Nanobody design against a probable anti-sigma factor antagonist from Bdellovibrionales

A helical asparagine sits beside a largely hydrophobic patch on this probable anti-sigma factor antagonist from Bdellovibrionales, and the starting nanobody meets it with hydrogen bonds from both a side chain and its backbone. All structures and binding changes described here come from computational prediction, with nothing measured.

Target sequence: MEVKLVLDGDITVVSLSGRIEIEKTQSFKKACLQNFSDRKVVFCMKNLHFVGSSGIQSFFGVLNELNAGSRMSVKIAGLTPDFQRLFSFSECASLEVHESIEGALQSF

Starting nanobody: QVQLQESGGGLVQAGGSLRLSCAASGSLASVVQMTWYRQAPGKQREWVATMYFGGRINYASSVEGRFTLSRDNAKNTVYLQMNSLKPEDTAVYYCNLLDLGDDYWGQGTQVTVSS

Predicted structure:
Amino acid sequence: MEVKLVLDGDITVVSLSGRIEIEKTQSFKKACLQNFSDRKVVFCMKNLHFVGSSGIQSFFGVLNELNAGSRMSVKIAGLTPDFQRLFSFSECASLEVHESIEGALQSF
Amino acid sequence: QVQLQESGGGLVQAGGSLRLSCAASGSLASVVQMTWYRQAPGKQREWVATMYFGGRINYASSVEGRFTLSRDNAKNTVYLQMNSLKPEDTAVYYCNLLDLGDDYWGQGTQVTVSS
């Protein structure tokens, strides 16, 4: 998985691309907790690909846990139609999804 | 793909100073965390210092006040300034850079502090 970080004021935009591996989702969560505590973060998933639906569901769960704690304010940008459908079956009710990075940035 | 090259090690007298460098082959823009570790012969690897995203820095108690961690984004380089060196600082020093997907290690640079 490839990561690009961009700062827009007090908001961090994390653009994810390539493939995420389910066995790395806990390491990803730990890195976010150690480095993005008390920050506003947008995860752009436009170019992210998963193998199997369980990988993406696990990843949504991690993002929801990061957002549900008092440590981070998390939004998602750029879900593909297939991932939007999988997201709709997830129990991530508080996690905001936006069509674009600009929309997510403006919603803070 | 980030590749790391440590440099700046060598032989120094106790009380002296060295500046270690960790040069990255590419941009540090994806890097959220930068850590130095050291390993003396026959011992376990020891944490030395970490710079977190946003610039917060923690040091091991054994080096606090003597070592300073810094970065130069224009040169894609992380530095460890080591002052008031002691013989117990003798070790191979390793640079570790972490992004959200994976981490990267250098090959290490030898620091030897003679009494």

Numbering is sequential along each chain, with no antibody scheme. The asparagine is target N35, bonded to binder Q33 in CDR1 and to the backbone of binder F53 in CDR2. Nearby, binder V32 lies against target N35 and F36, and binder Y52 against target Q34. In CDR3, L100 rests on a nonpolar surface around target F28, and D102 forms a salt bridge with target K24. Each round makes substitutions in the template, the best nanobody so far, and is judged against it.

In round 1, the Q33T mutant should bind the target far less avidly than the template. Glutamine in CDR1 hydrogen-bonds to target N35, whereas the threonine variant has no reliable placement on the target. The shorter side chain probably cannot reach the asparagine.

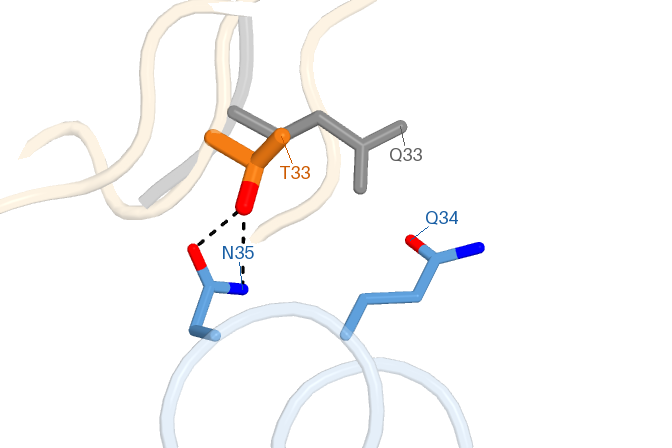
Q33T beside target Q34 and N35, with the old side chain gray, the new one orange and target residues blue. The close-ups each come from a single predicted structure, whose polar contacts are dashed; a bond that most other predictions lack is treated as absent in the text.

Round 2 combines A29I and S30K in CDR1, and the predicted verdict is a severely impaired binder. A29 only grazes target L5, and S30 grazes target V3 and L5. With both enlarged, no convincing complex emerges. Crowding against the target strand is plausible, but neither substitution can be blamed individually.

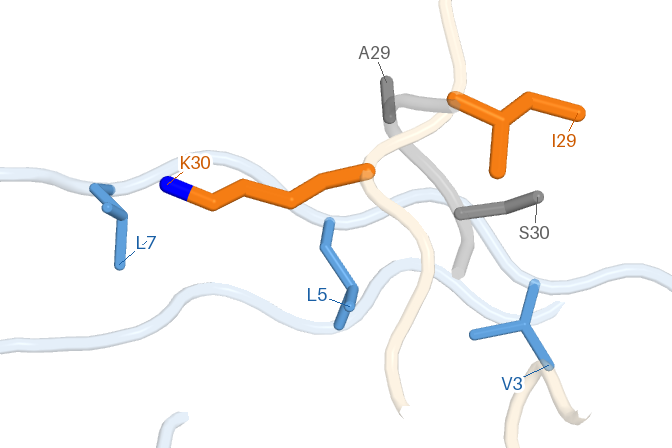
A29I and S30K near target V3, L5 and L7.

In round 3, V31L in CDR1 together with G54A in CDR2 is predicted to hurt binding. V31 brushes target L5, while leucine makes no consistent contact. Position 54 stays at the fringe of target R39, but neighboring binder F53 stops packing against that arginine. Either substitution could be shifting the loops, and the template stands.

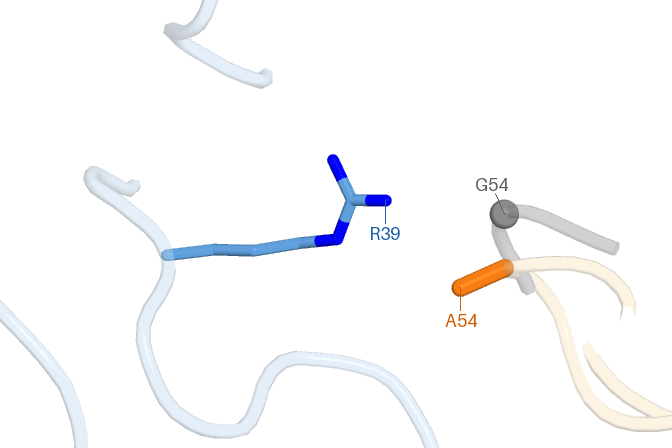
G54A near target R39.

The V32G mutant of round 4 is expected to bind much more weakly than the template. Valine fits against target N35 and F36, and with glycine the binding geometry becomes uncertain. Removing the side chain likely leaves a gap and loosens CDR1 right beside Q33.

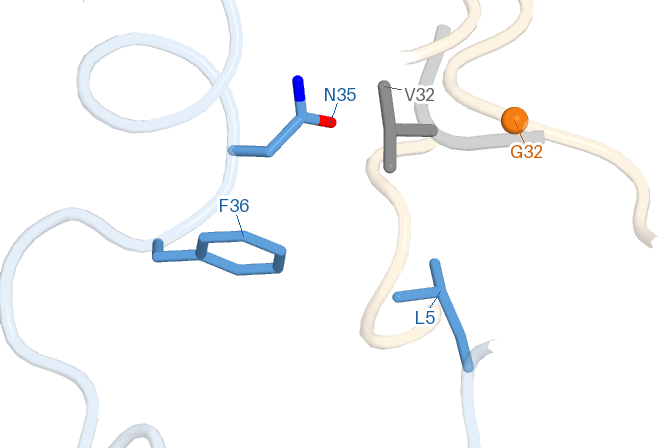
V32G with target L5, N35 and F36.

Round 5 puts L98F and G101F into CDR3, and the modelled result is an improved binder. Position 98 goes from skimming target A31 to packing against it. G101 hardly meets target K24, whereas F101 settles among target M1, V3, L16, I20 and F28 and makes a backbone hydrogen bond to K24. Binder Q33 adds packing on target N35, while L100 gives up target V3 and C32. Burying more nonpolar surface is the likely benefit, though this round cannot divide the credit. The double mutant becomes the template.

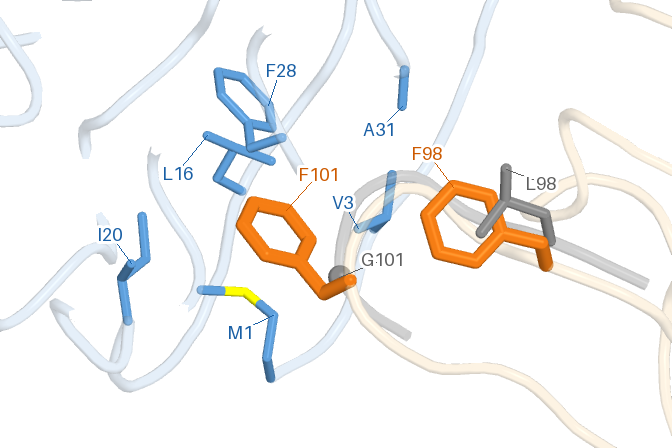
G101F and L98F with target M1, V3, L16, I20, F28 and A31.

In round 6, the Y52R change in CDR2 hurts predicted binding badly. Tyrosine lies against target Q34, but arginine only brushes Q34 and N35, and binder F101 loses its backbone bond to target K24. A flexible, charged chain seems a poor replacement for a flat ring on this helix.

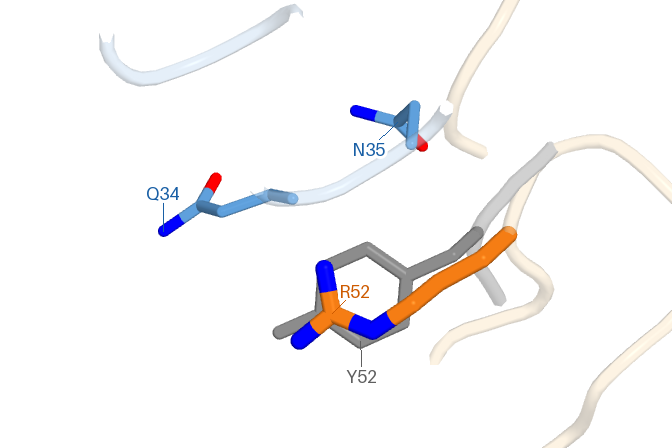
Y52R next to target Q34 and N35.

Round 7 makes the reversion F98L, and this mutant should bind more avidly than the template. Leucine returns to a glancing contact with target A31, binder Q33 loses its added packing on target N35, and F101 loses the backbone bond to target K24. These losses do not explain the improvement. The variant does isolate G101F as the source of the earlier gain, and it becomes the template, with G101F its only difference from the start.

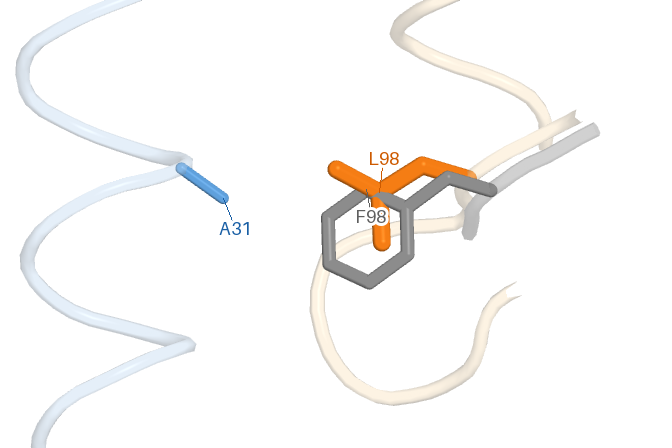
F98L beside target A31.

Round 8 pairs S30T with F53M, and the computed verdict is a greatly impaired binder. S30 is peripheral, but F53 spreads across target L5, L7, T12, N35, F36 and R39 while its backbone bonds to N35. The variant finds no dependable pose. Losing so well embedded a ring is the likelier cause, although the threonine may contribute.

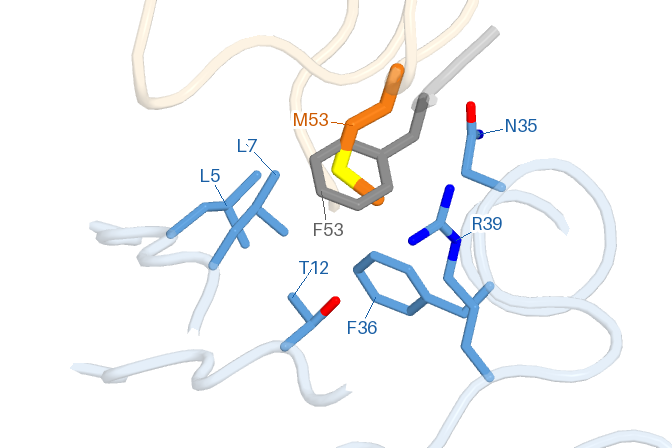
F53M among target L5, L7, T12, N35, F36 and R39.

In round 9, V32G with Q33D is predicted to hurt binding severely. The pair removes the valine that lies on target N35 and F36 and shortens the hydrogen-bond partner of N35 to an acid. The complex cannot be placed with confidence. V32G does this alone, so little is learned about aspartate.

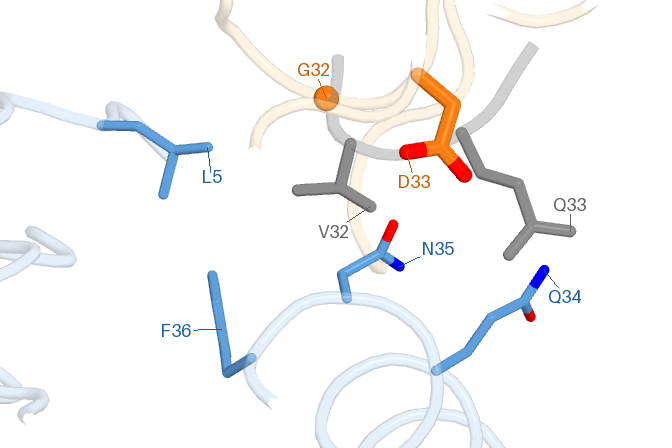
Q33D and V32G near target L5, Q34, N35 and F36.

The S30G and F101V mutant of round 10 should bind less avidly than the template. Position 30 still only skims the target strand. In the template F101 reaches target M1, V3, L16, I20, F28 and F59, of which valine keeps just M1 and F28. Binder A29 gains a backbone hydrogen bond with target L5, and L100 regains target V3, but these do not compensate. An underfilled pocket is the natural inference, with the caveat that S30G comes along.

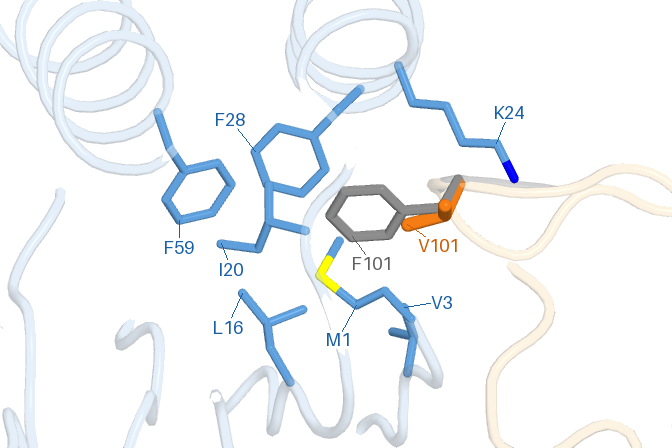
F101V with target M1, V3, L16, I20, K24, F28 and F59.

Round 11 joins V32G and Q33T, and the prediction is a heavily impaired binder. The template's packing on target N35 and F36 and its side-chain bond to N35 give way to an unresolved pose. This agrees with what each substitution does separately, and neither rescues the other.

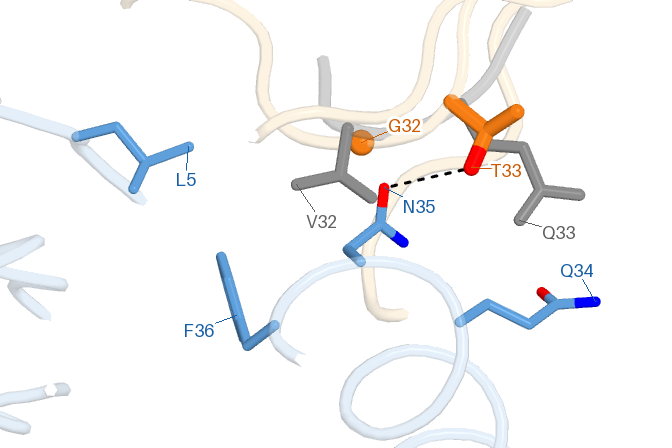
Q33T and V32G near target L5, Q34, N35 and F36.

In round 12, G54A with L100F sharply hurts computed binding. G54 sits at the edge of target R39, L100 fits against target F28, A31 and F36, and the variant has no trustworthy docked position. Phenylalanine may be too bulky there, but G54A also appears in the unfavorable pair of round 3, so the cause stays open.

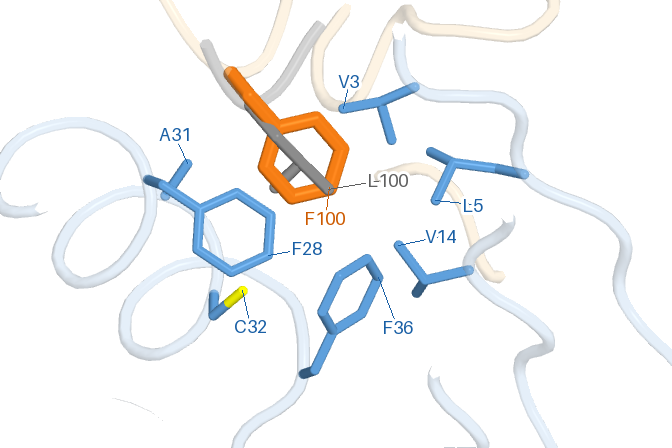
L100F among target V3, L5, V14, F28, A31, C32 and F36.

The Q33M mutant of round 13 is expected to bind far less avidly than the template. Methionine packs against target Q34 and N35 but gives up the hydrogen bond to N35, and binder F101 trades target I20 for K24. Methionine has roughly the reach of glutamine, so together with Q33T this suggests that the position needs both length and a polar tip.

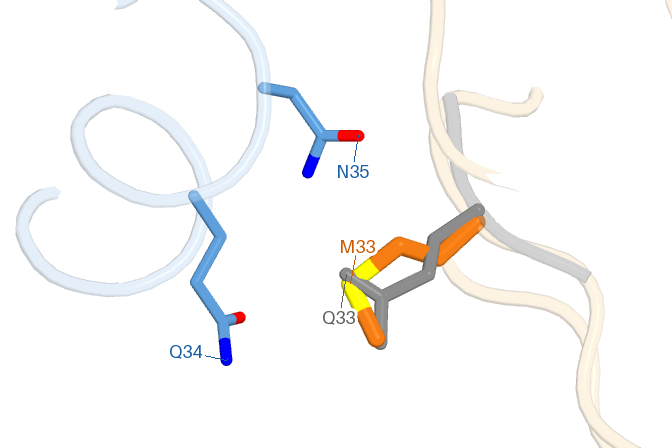
Q33M beside target Q34 and N35.

Round 14 brings L100G and F101W, and the modelled verdict is a badly impaired binder. The template's leucine and phenylalanine cover the nonpolar surface around target F28, while the variant yields no credible arrangement. Glycine may leave a hole, tryptophan may overfill the pocket, or both.

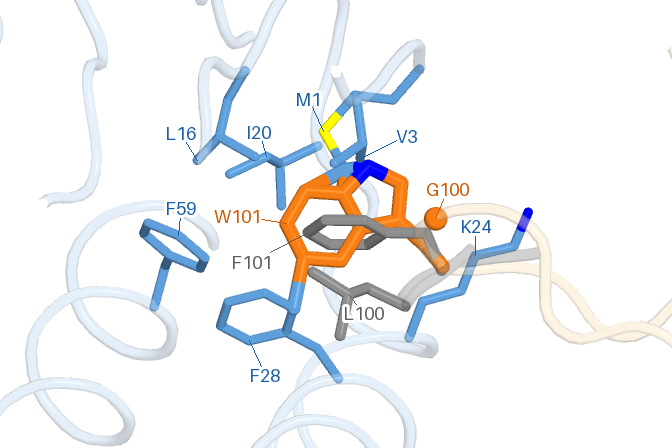
F101W and L100G with target M1, V3, L16, I20, K24, F28 and F59.

In round 15, the Y52P change is predicted to hurt binding greatly. The template's tyrosine covers target Q34 and N35, while proline holds no lasting contact. Binder Q33 and F53 both lose their hydrogen bonds to N35, and F53 its packing there. New contacts appear on the target strand: binder A29 bonds to the L5 backbone, V32 meets L5 and F53 meets V6. The nanobody seems to slip away from the helix, perhaps because proline both removes the ring and reshapes CDR2.

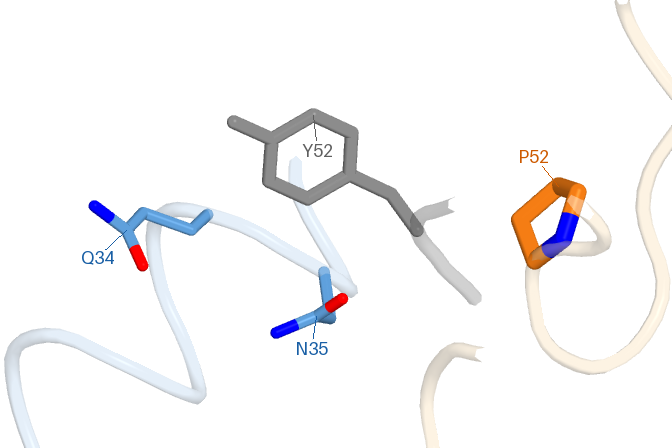
Y52P next to target Q34 and N35.

The L100M and D102Y mutant of round 16 should bind more weakly than the template. Methionine keeps target F28 and F36 and exchanges A31 for V14. Tyrosine packs on target M1, E21 and K24 and hydrogen-bonds to E21, but the salt bridge to K24 is gone. The lost charge pair may outweigh the new contacts, although methionine could also fit less well than leucine.

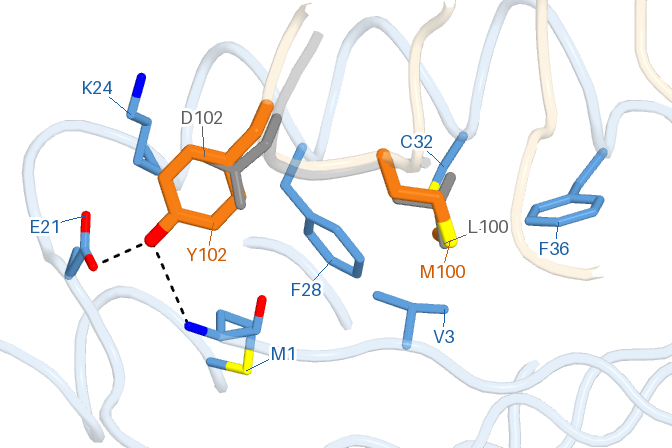
L100M and D102Y with target M1, V3, E21, K24, F28, C32 and F36.

Round 17 combines Y52I with F101Y, and the predicted outcome is a severely impaired binder. The substitutions remove the ring from target Q34 and N35 and add a hydroxyl to the ring that occupies the nonpolar pocket. No well-defined complex results. Burying a hydroxyl could be costly, but the other replacements of Y52 fare very poorly alone, so F101Y cannot be singled out.

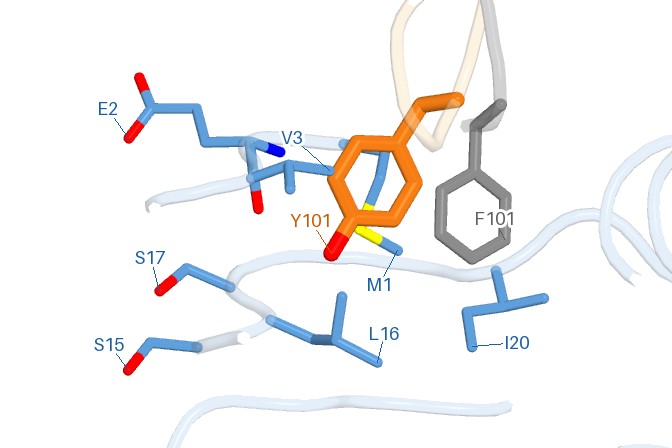
F101Y, laid onto the earlier design's pose, with target M1, E2, V3, S15, L16, S17 and I20.

The best design overall is the round 7 template, the starting nanobody with G101F alone. It is predicted to bind far better than the start, and its modelled interface is moderately confident.

Final nanobody: QVQLQESGGGLVQAGGSLRLSCAASGSLASVVQMTWYRQAPGKQREWVATMYFGGRINYASSVEGRFTLSRDNAKNTVYLQMNSLKPEDTAVYYCNLLDLFDDYWGQGTQVTVSS

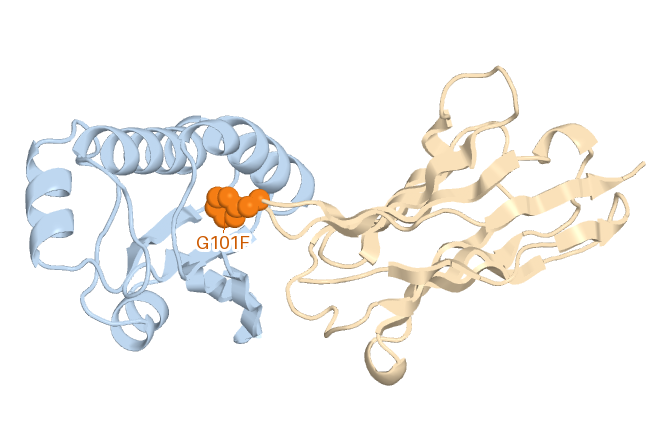
The whole final complex, with the target pale blue, the binder pale orange and the side chain that differs from the start as orange spheres.

The predictions favor a binder that fills the pocket formed by target M1, V3, L16, I20, F28 and F59 with a phenylalanine at position 101. Valine, tryptophan and tyrosine there all appear in less favorable designs, though always with a second substitution. They also favor keeping the grip around target N35, with a long, polar glutamine at 33, a valine at 32 and a tyrosine at 52. Single substitutions support each of these, and argue against threonine or methionine at 33, glycine at 32, and arginine or proline at 52.

On the weaker evidence of paired substitutions, the predictions favor an aromatic F53 between the target's strands and helix, a medium-sized nonpolar L100 against target F28, A31 and F36, and an acidic D102 opposite target K24. Binder R56 also bonds to the backbone of target Q34 in the final model, but is untested. At the rim, leucine is preferred to phenylalanine at 98, and no design that enlarges positions 29 to 31 or 54 is predicted to gain. Extra bulk is favored where it enters the nonpolar pocket and leaves the hydrogen bonds to target N35 intact.